The starting design is a helical minibinder of 67 residues, set against a hexapeptide repeat-containing acetyltransferase from Lactobacillaceae. All structures and outcomes here come from a structure prediction model, and real binding may differ.

Target: MADDVLTRALKGEPIQFDDPGFQAVDDLVARNSRILAELNTNYHQHDDVIALLSKMLQTRVSLTNNLLPPLQTDFGGHIFLGEDIFINRNCMFVDLGGIYIGDRVLLGPGVTILTVNHEENPATRRNLHCQAVHIEAGAWLGANVTVLSGVTIGKNAIVGAGSLVTKDVPAETVVIGSPAREVRKIKTE

Starting design: MTLEEAIEEAEELLEKLEDTSYAPFIKKMLETLEAALDGNEEEQEMIIEMAEENMPVFEKALERMQQ

Backbone model:
């Protein structure tokens, strides 16, 4: 039997916009919108922020993580968090295709991570193609970085503020620019 | 509701929706509830509230399927 829409999204398999299973995505997005409204409109102490993330992701999010609202998530169910992560204000995650964030990752304010594309052919433009994004442990993304679908940012890599990341970033590498290009290796001294 | 009641409810939802695109989300909820059995009361209360927030989505889906 064919996989459901959510499983296909995480696997990167095509999704027709009129697939009957897409109703589940719509329902879950509506649920996510209510959670986002709570998260983003009132002050919350740390434990309450983590509890709201746990409601969103349907899993226990580690209290070692720190997020400063506001946060925007499109689907809200396909973000997979390690520990000791810091997410600064105004980040945007289009997460239907899966966003995997490793331990100790630092995300600057206004970081955008995309996992969804549409088809190039206008006749089928509304169909979805998802590709997961992986931000490996220890990576640091500067303010207003945009990460395109399917990218892996390697361990301890640094992405300079304002960069557009269109391709994988090797571990322990500093990239900058739009599109981002390697400028050097990180320094460990 | 108690943690055991929440687990039982999630199991029933999964059984009724197992062939639908809701199933992976229900499975994740159930796994999280089951893991909370080993947690303290504060942890269990938070996870029950997480489940209570999400269950209406699945109940509405069942109502729609009965039409």
């Amino acid at each position: 039997m064919a996989d459901d829409v959510l499983t296909r999204a995480l696997k990167g398999e095509p999704i027709q916009f009129d697939d009957p299973g897409f109703q589940a995505v719509d329902d879950l997005v509506a649920r996510n919108s209510r959670i986002l409204a709570e998260l983003n409109t009132n002050y919350h102490q740390h434990d309450d922020v983590i509890a709201l993330l746990s409601k969103m992701l349907q899993t226990r999010v580690s209290l070692t993580n720190n997020l400063l609202p506001p946060l925007q998530t499109d689907f809200g169910g396909h973000i997979f968090l390690g520990e000791d992560i810091f997410i600064n204000r105004n980040c945007m995650f289009v997460d239907l295709g899966g966003i995997y964030i490793g331990d100790r990752v630092l995300l600057g304010p206004g970081v955008t991570i995309l996992t969804v594309n549409h088809e190039e052919n206008p006749a089928t433009r509304r169909n979805l193609h998802c590709q997961a994004v992986h931000i490996e442990a220890g990576a640091w993304l500067g303010a207003n970085v945009t990460v395109l679908s399917g990218v892996t940012i390697g361990k301890n890599a640094i992405v300079g503020a304002g960069s557009l990341v269109t391709k994988d970033v090797p571990a322990e590498t500093v990239v900058i620019g739009s599109p981002a290009r390697e400028v050097r290796k990180i320094k460990t001294e | 509701m108690t943690l055991e009641e929440a687990i039982e409810e999630a199991e029933e939802l999964l059984e009724k929706l197992e062939d639908t695109s809701y199933a992976p989300f229900i499975k994740k909820m159930l796994e999280t509830l089951e893991a909370a059995l080993d947690g303290n009361e504060e942890e269990q209360e938070m996870i029950i509230e997480m489940a209570e927030e999400n269950m209406p989505v699945f109940e509405k889906a069942l109502e729609r399927m009965q039409q």

The binder meets the target mainly through helices 2 and 3. From helix 2, F25 lies among target L6, L28, F75 and G77, while Y22 hydrogen-bonds to target D27. From helix 3, N54 hydrogen-bonds to target R31, Q58 and the K55 backbone, and E43 and R64 form salt bridges with target R60 and D27, respectively. Each round edits the parent sequence, the best design so far.

## Round 1

What happens with K28R in helix 2 and F58Y in helix 3?

Result: The variant is expected to be a stronger binder and becomes the parent sequence. Binder R28 keeps lysine's hydrogen bond to the target L57 backbone and adds one to the G77 backbone, as arginine's branched tip allows. Binder F58 only grazed target L28 and Q58, whereas Y58 rests against L28 and hydrogen-bonds to Q58, which suits a ring bearing a hydroxyl. Either edit could account for the gain.

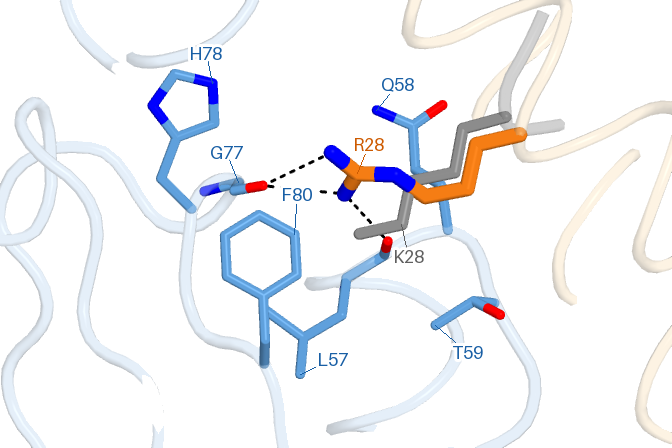
K28R near target L57, Q58, T59 and G77, with the old side chain gray, the new one orange and target residues blue. Here and below, any dashes link polar atoms that lie close in one sampled model; only those that persist from model to model count as bonds in the text.

## Round 2

How does the design fare with S21Y, in the loop before helix 2, and R28F?

Result: A much weaker binder is expected. Binder S21 touched target D4; Y21 reaches L6 and hydrogen-bonds to H78. Binder F28 lies along target Q58, T59 and R60 but cannot make arginine's hydrogen bonds to the backbone. That loss may matter, though the whole binder also sits differently.

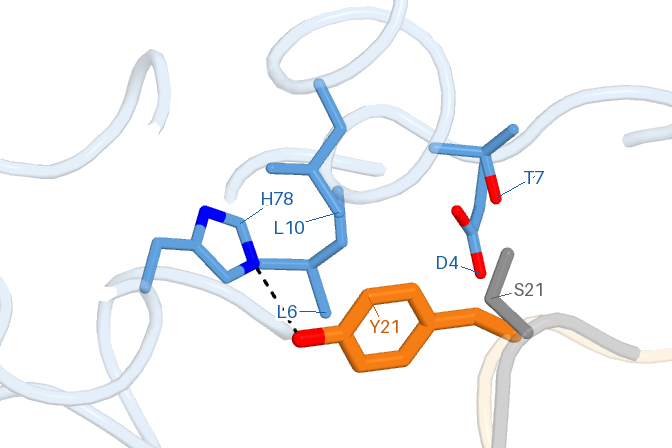
S21Y near target D4, L6 and H78, with the old binder laid onto the new pose.

## Round 3

What about S21K, P24K and R28T together?

Result: This variant is expected to be a far weaker binder. It has no reliable placement, so its contacts cannot be read. Threonine is probably too short to reach the target L57 and G77 backbone as binder R28 does, and the lysines may also contribute.

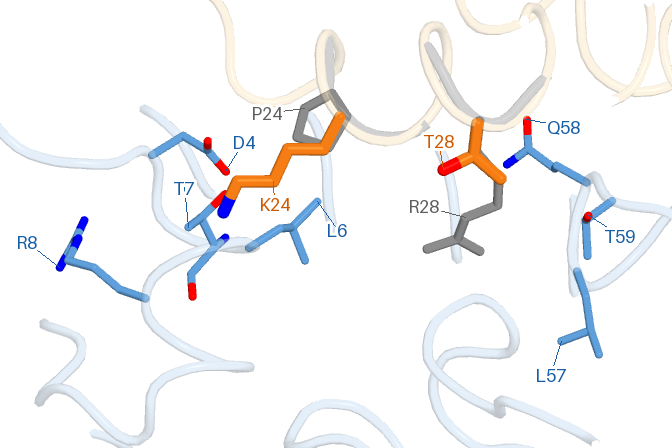
R28T and P24K near target D4, T7, L57 and Q58, with the variant laid onto the earlier design's pose.

## Round 4

What follows from F25L and M29I in helix 2, with M46F in helix 3?

Result: The expectation is a stronger binder, and these edits join the parent sequence. Binder L25 keeps target L6, L28 and Q58 but gives up F75, G77 and H78. Binder I29 settles against target Q58, which methionine only brushed. Binder M46 touched target A51, whereas F46 spreads across I50, A51, S54 and R60. Covering that partly nonpolar helix surface with a ring plausibly helps, but no edit is tested alone.

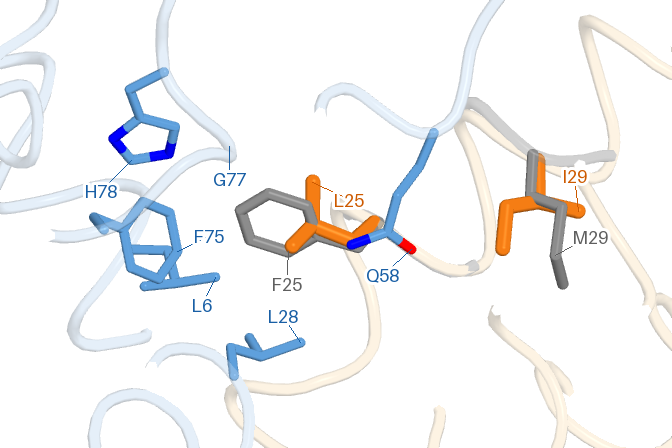
F25L and M29I near target L6, L28, Q58 and F75.

## Round 5

Where do T20W, L25N and F46Y take the design?

Result: They are expected to make it a much weaker binder. Binder W20, like threonine, hardly reaches target D4. Binder N25 retains target Q58 but loses L6 and L28, which suit a nonpolar partner. Binder Y46 trades target R60 for L63 and a hydrogen bond to the V61 backbone, while binder E42 comes near the like-charged target D47. Lost leucine contacts and charge repulsion are both possible causes.

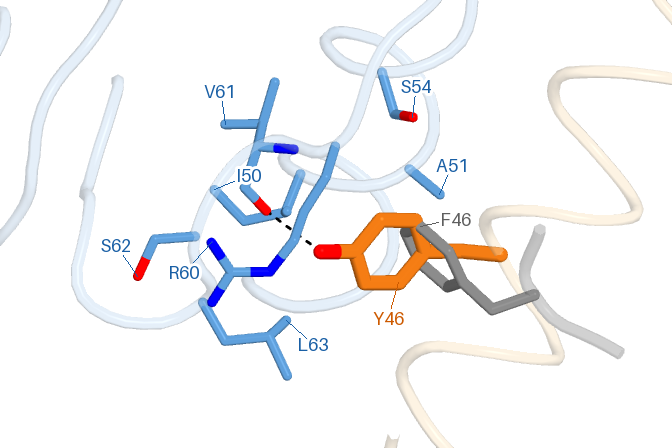
F46Y among target I50, A51, S54, R60, V61 and L63.

## Round 6

What do E49K, E53Q and N54H, all in helix 3, bring?

Result: A far weaker binder is the expected outcome. Binder E49 formed a salt bridge with target K55; K49 carries the same charge as that lysine and makes no lasting contact. Binder Q53 hydrogen-bonds to target K55 and R31, while H54 exchanges asparagine's bond to R31 for one to Q58. Removing negative charge beside target K55 may outweigh the new bonds.

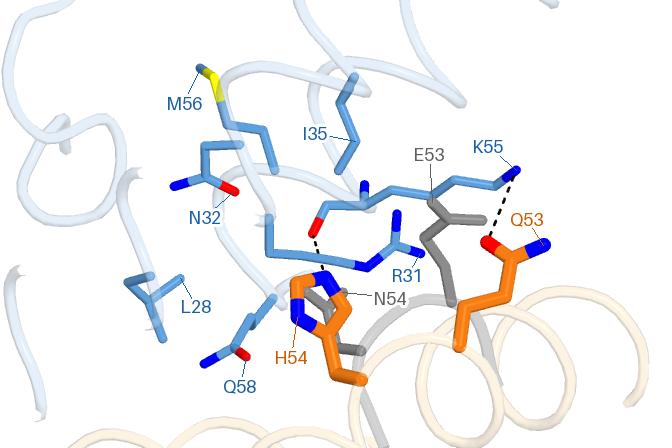
N54H and E53Q near target R31, K55 and Q58.

## Round 7

How do L25Q, F46Y and M50G affect the design?

Result: It is expected to be a much weaker binder. The model cannot place it with confidence. In the parent sequence, binder L25 meets target leucines and M50 covers target S54, K55 and Q58. Glutamine makes the first site polar, while glycine empties the second and tends to destabilize helices. The part played by F46Y is unclear.

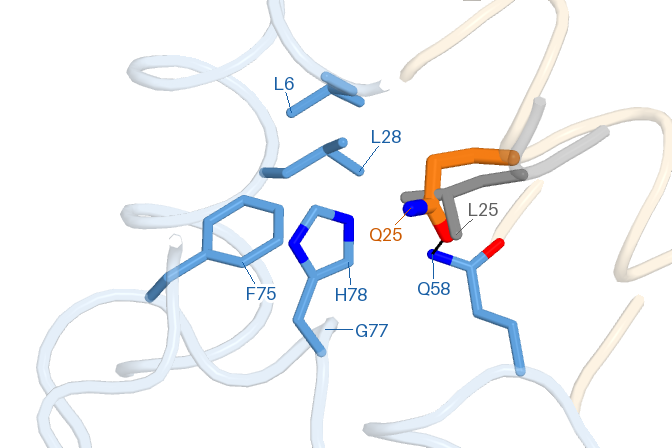
L25Q near target L6, L28 and Q58.

## Round 8

What is the effect of Y22F, T32Q and I47L?

Result: Together they give what is expected to be a far weaker binder. Binder F22 touches target A24 and L28 but lacks the hydroxyl that bonded to D27. Binder Q32 swaps threonine's hydrogen bond to target T59 for bonds to the Q58 and R60 backbone. Binder L47 loses isoleucine's contact with target R60, and binder L25 and I29 slip off target Q58. Even conservative edits can apparently disturb the fit.

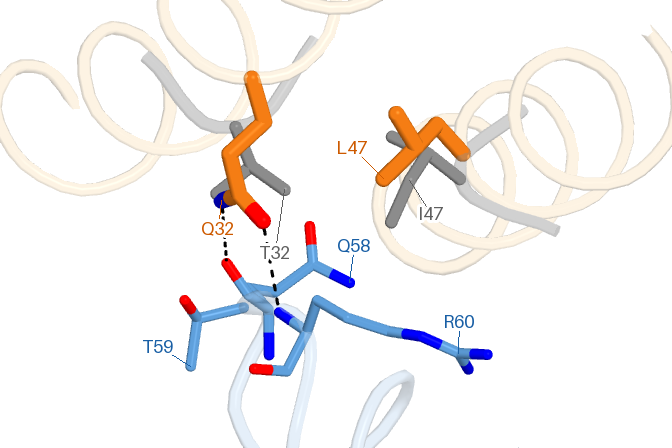
T32Q and I47L beside target Q58, T59 and R60.

## Round 9

What happens when E53N is paired with N54V?

Result: The variant is expected to be a weaker binder. Binder N53 leaves target K55 and hydrogen-bonds to R31. Binder V54 touches target R31 and Q58, but its nonpolar side chain cannot reproduce asparagine's bonds to R31 and the K55 backbone. The new bond from binder N53 may compensate only in part.

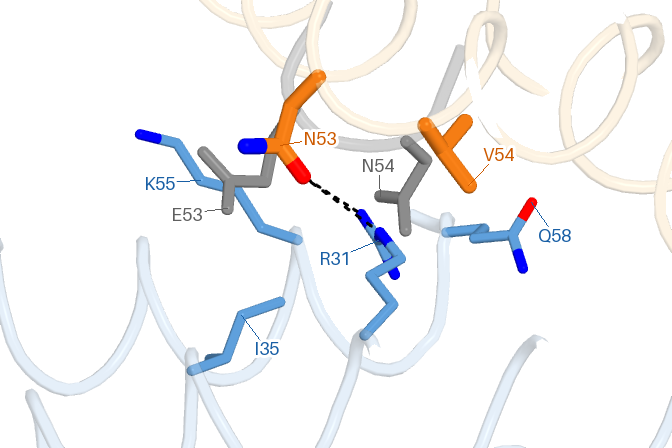
N54V and E53N near target R31, K55 and Q58.

## Round 10

How does the design respond to I29V, N54Q and R64F?

Result: Expect a much weaker binder. Its position on the target is uncertain. Phenylalanine cannot form binder R64's salt bridge with target D27, valine shortens the side chain that met target Q58, and glutamine's extra length may misalign the amide at binder position 54. Any of these could be responsible.

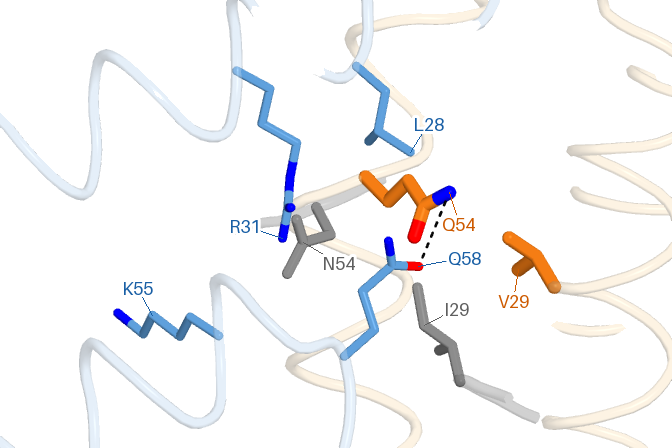
N54Q and I29V near target R31, K55 and Q58.

## Round 11

What comes of Y22F with N54S?

Result: This pair is expected to yield a far weaker binder. Binder F22 lies against target A24, D27 and L28, without tyrosine's hydrogen bond to D27. Binder S54 still bonds to target R31, but the shorter side chain misses the K55 backbone. The hydrogen bonds of tyrosine and asparagine seem to supply something that proximity does not.

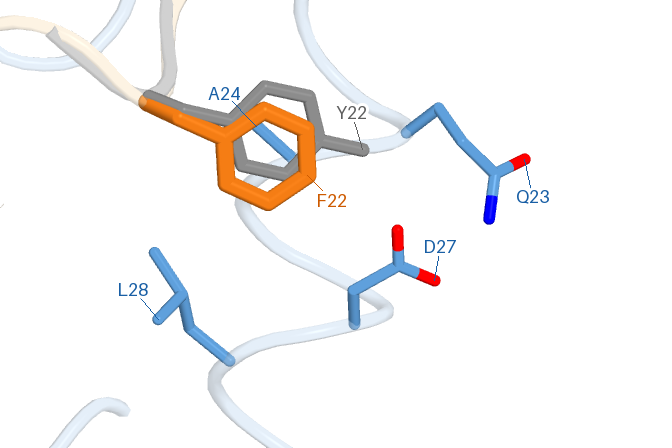
Y22F beside target A24, D27 and L28.

## Round 12

And if the edits are Y22Q and E53D?

Result: The design is expected to be a much weaker binder. No dependable pose emerges. Glutamine can hydrogen-bond but lacks the ring that binder Y22 sets against target A24 and D27. Aspartate keeps binder E53's charge, with less reach toward target K55 and less preference for a helix. Shape may therefore matter alongside polarity.

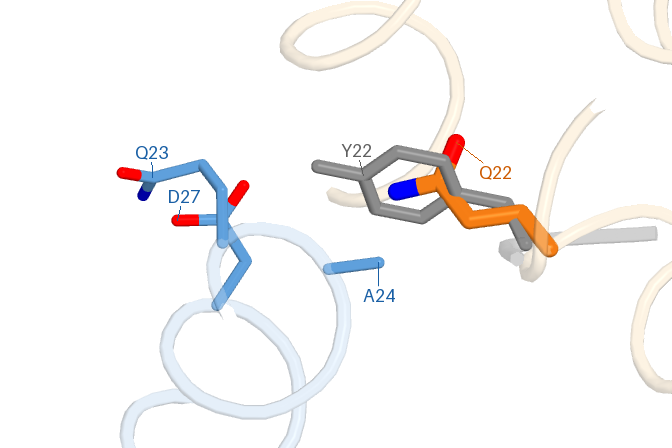
Y22Q near target Q23, A24 and D27.

## Round 13

What do E43Y and M50K do in helix 3?

Result: A far weaker binder is expected from them. The model finds no convincing way to seat it. Tyrosine removes the charge that paired binder E43 with target R60, and lysine puts a positive charge where binder M50 lay against target K55. Both edits plausibly suit this basic surface poorly.

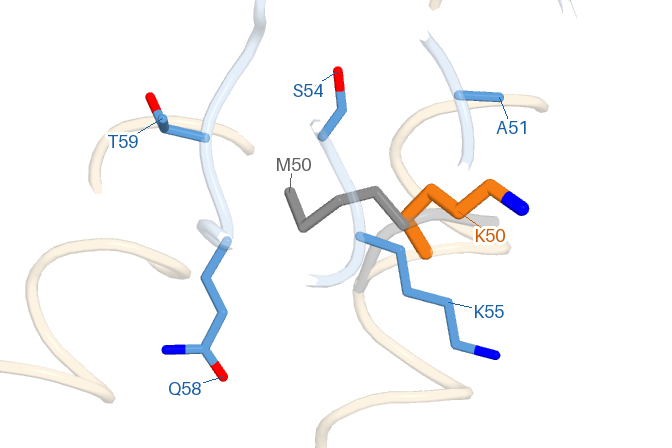
M50K near target S54, K55 and Q58.

## Round 14

How about R28L, I29H and M50Q?

Result: The variant is expected to be a much weaker binder. Its placement is too uncertain to assign contacts. In the parent sequence, all three binder positions touch target Q58. Leucine cannot make arginine's bonds to the target backbone, and histidine and glutamine replace nonpolar side chains with polar ones, so the fit around that glutamine may unravel.

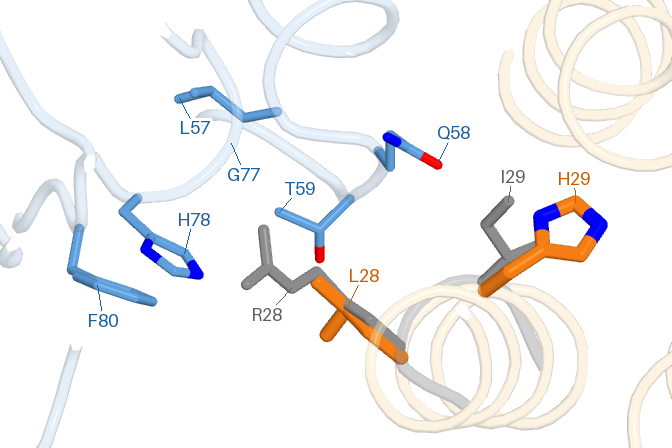
R28L and I29H near target L57, Q58 and G77, with the variant laid onto the earlier design's pose.

## Round 15

What changes with P24Y and F46H?

Result: The expectation is a weaker binder. Binder P24 touched target D4, while the larger Y24 reaches L6, L10 and H78. The more polar binder H46 loses phenylalanine's hold on target I50, A51, S54 and R60, and the salt bridge from binder E49 to target K55 disappears. Losses along helix 3 may exceed whatever tyrosine adds.

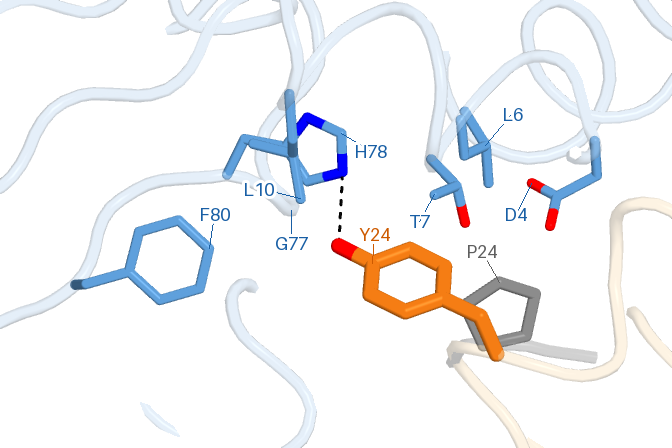
P24Y near target D4, L6, L10 and H78.

## Round 16

What is the outcome of E49L and Y58A?

Result: These edits are expected to produce a far weaker binder. Neither new side chain stays in contact with the target. Binder L49 cannot form the salt bridge to target K55, although binder E53 now makes one. Binder A58 gives up tyrosine's contact with target L28 and its hydrogen bond to Q58. With K55 still paired, the missing tyrosine is a plausible cause, though it is not isolated.

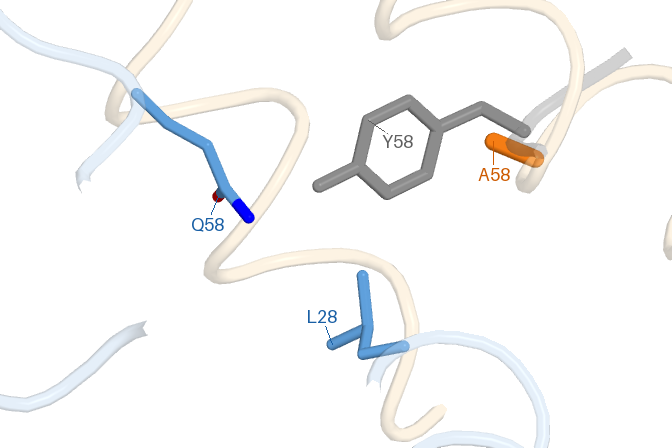
Y58A near target L28 and Q58.

## Round 17

What do I29L, E43M and A61I add up to?

Result: A much weaker binder is expected. Binder L29 only skims target Q58, which isoleucine met firmly. Binder M43 touches target R60 but has no charge for a salt bridge. Binder I61 presses a nonpolar group against the charged target D27, which alanine scarcely reached. Binder L25 also loses target L6, and F46 loses target I50 and R60, suggesting a looser fit overall.

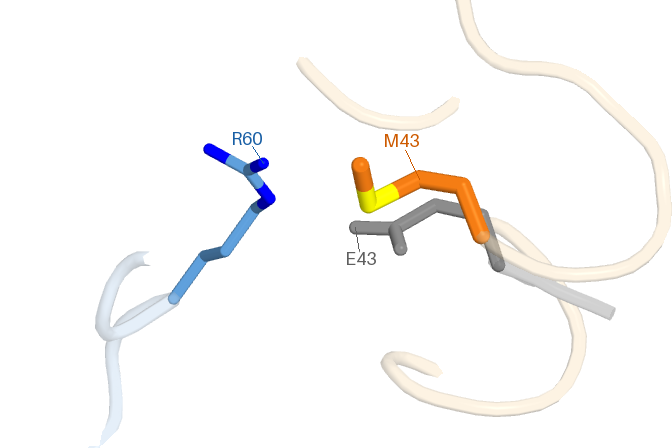
E43M beside target R60.

## The final design

The best design comes from round 4 and carries F25L, K28R, M29I, M46F and F58Y. It is expected to be a far stronger binder than the starting design, and its interface is predicted with confidence.

Final design: MTLEEAIEEAEELLEKLEDTSYAPLIKRILETLEAALDGNEEEQEFIIEMAEENMPVYEKALERMQQ

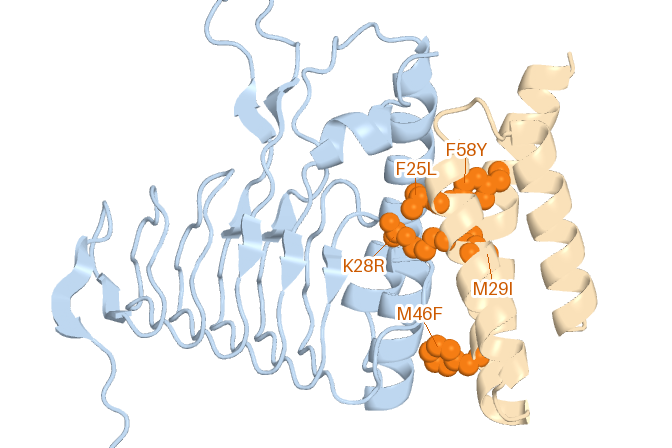
The whole final complex, with the target pale blue, the binder pale orange and side chains that differ from the start as orange spheres.

## What this target wants

Because every round combines edits, the preferences at single positions are inferences. The predictions favor surrounding target Q58 with binder L25, R28, I29, M50, N54 and Y58. They favor nonpolar side chains at binder 25, against target L6 and L28, and at 29 and 50, with phenylalanine at 46 over target I50 and A51.

Around these, the predictions favor well-placed hydrogen bonds: binder R28 to the target L57 and G77 backbone, N54 to target R31 and the K55 backbone, Y22 to target D27, and Y58 to target Q58. They also favor complementary charges, with binder E43 facing target R60, E49 and E53 facing target K55, and R64 facing target D27.

The predictions argue against polar replacements at the nonpolar positions, positive charge beside target K55, removing the hydroxyl of binder Y22, and replacing binder R28 or N54, even when other edits bring new contacts.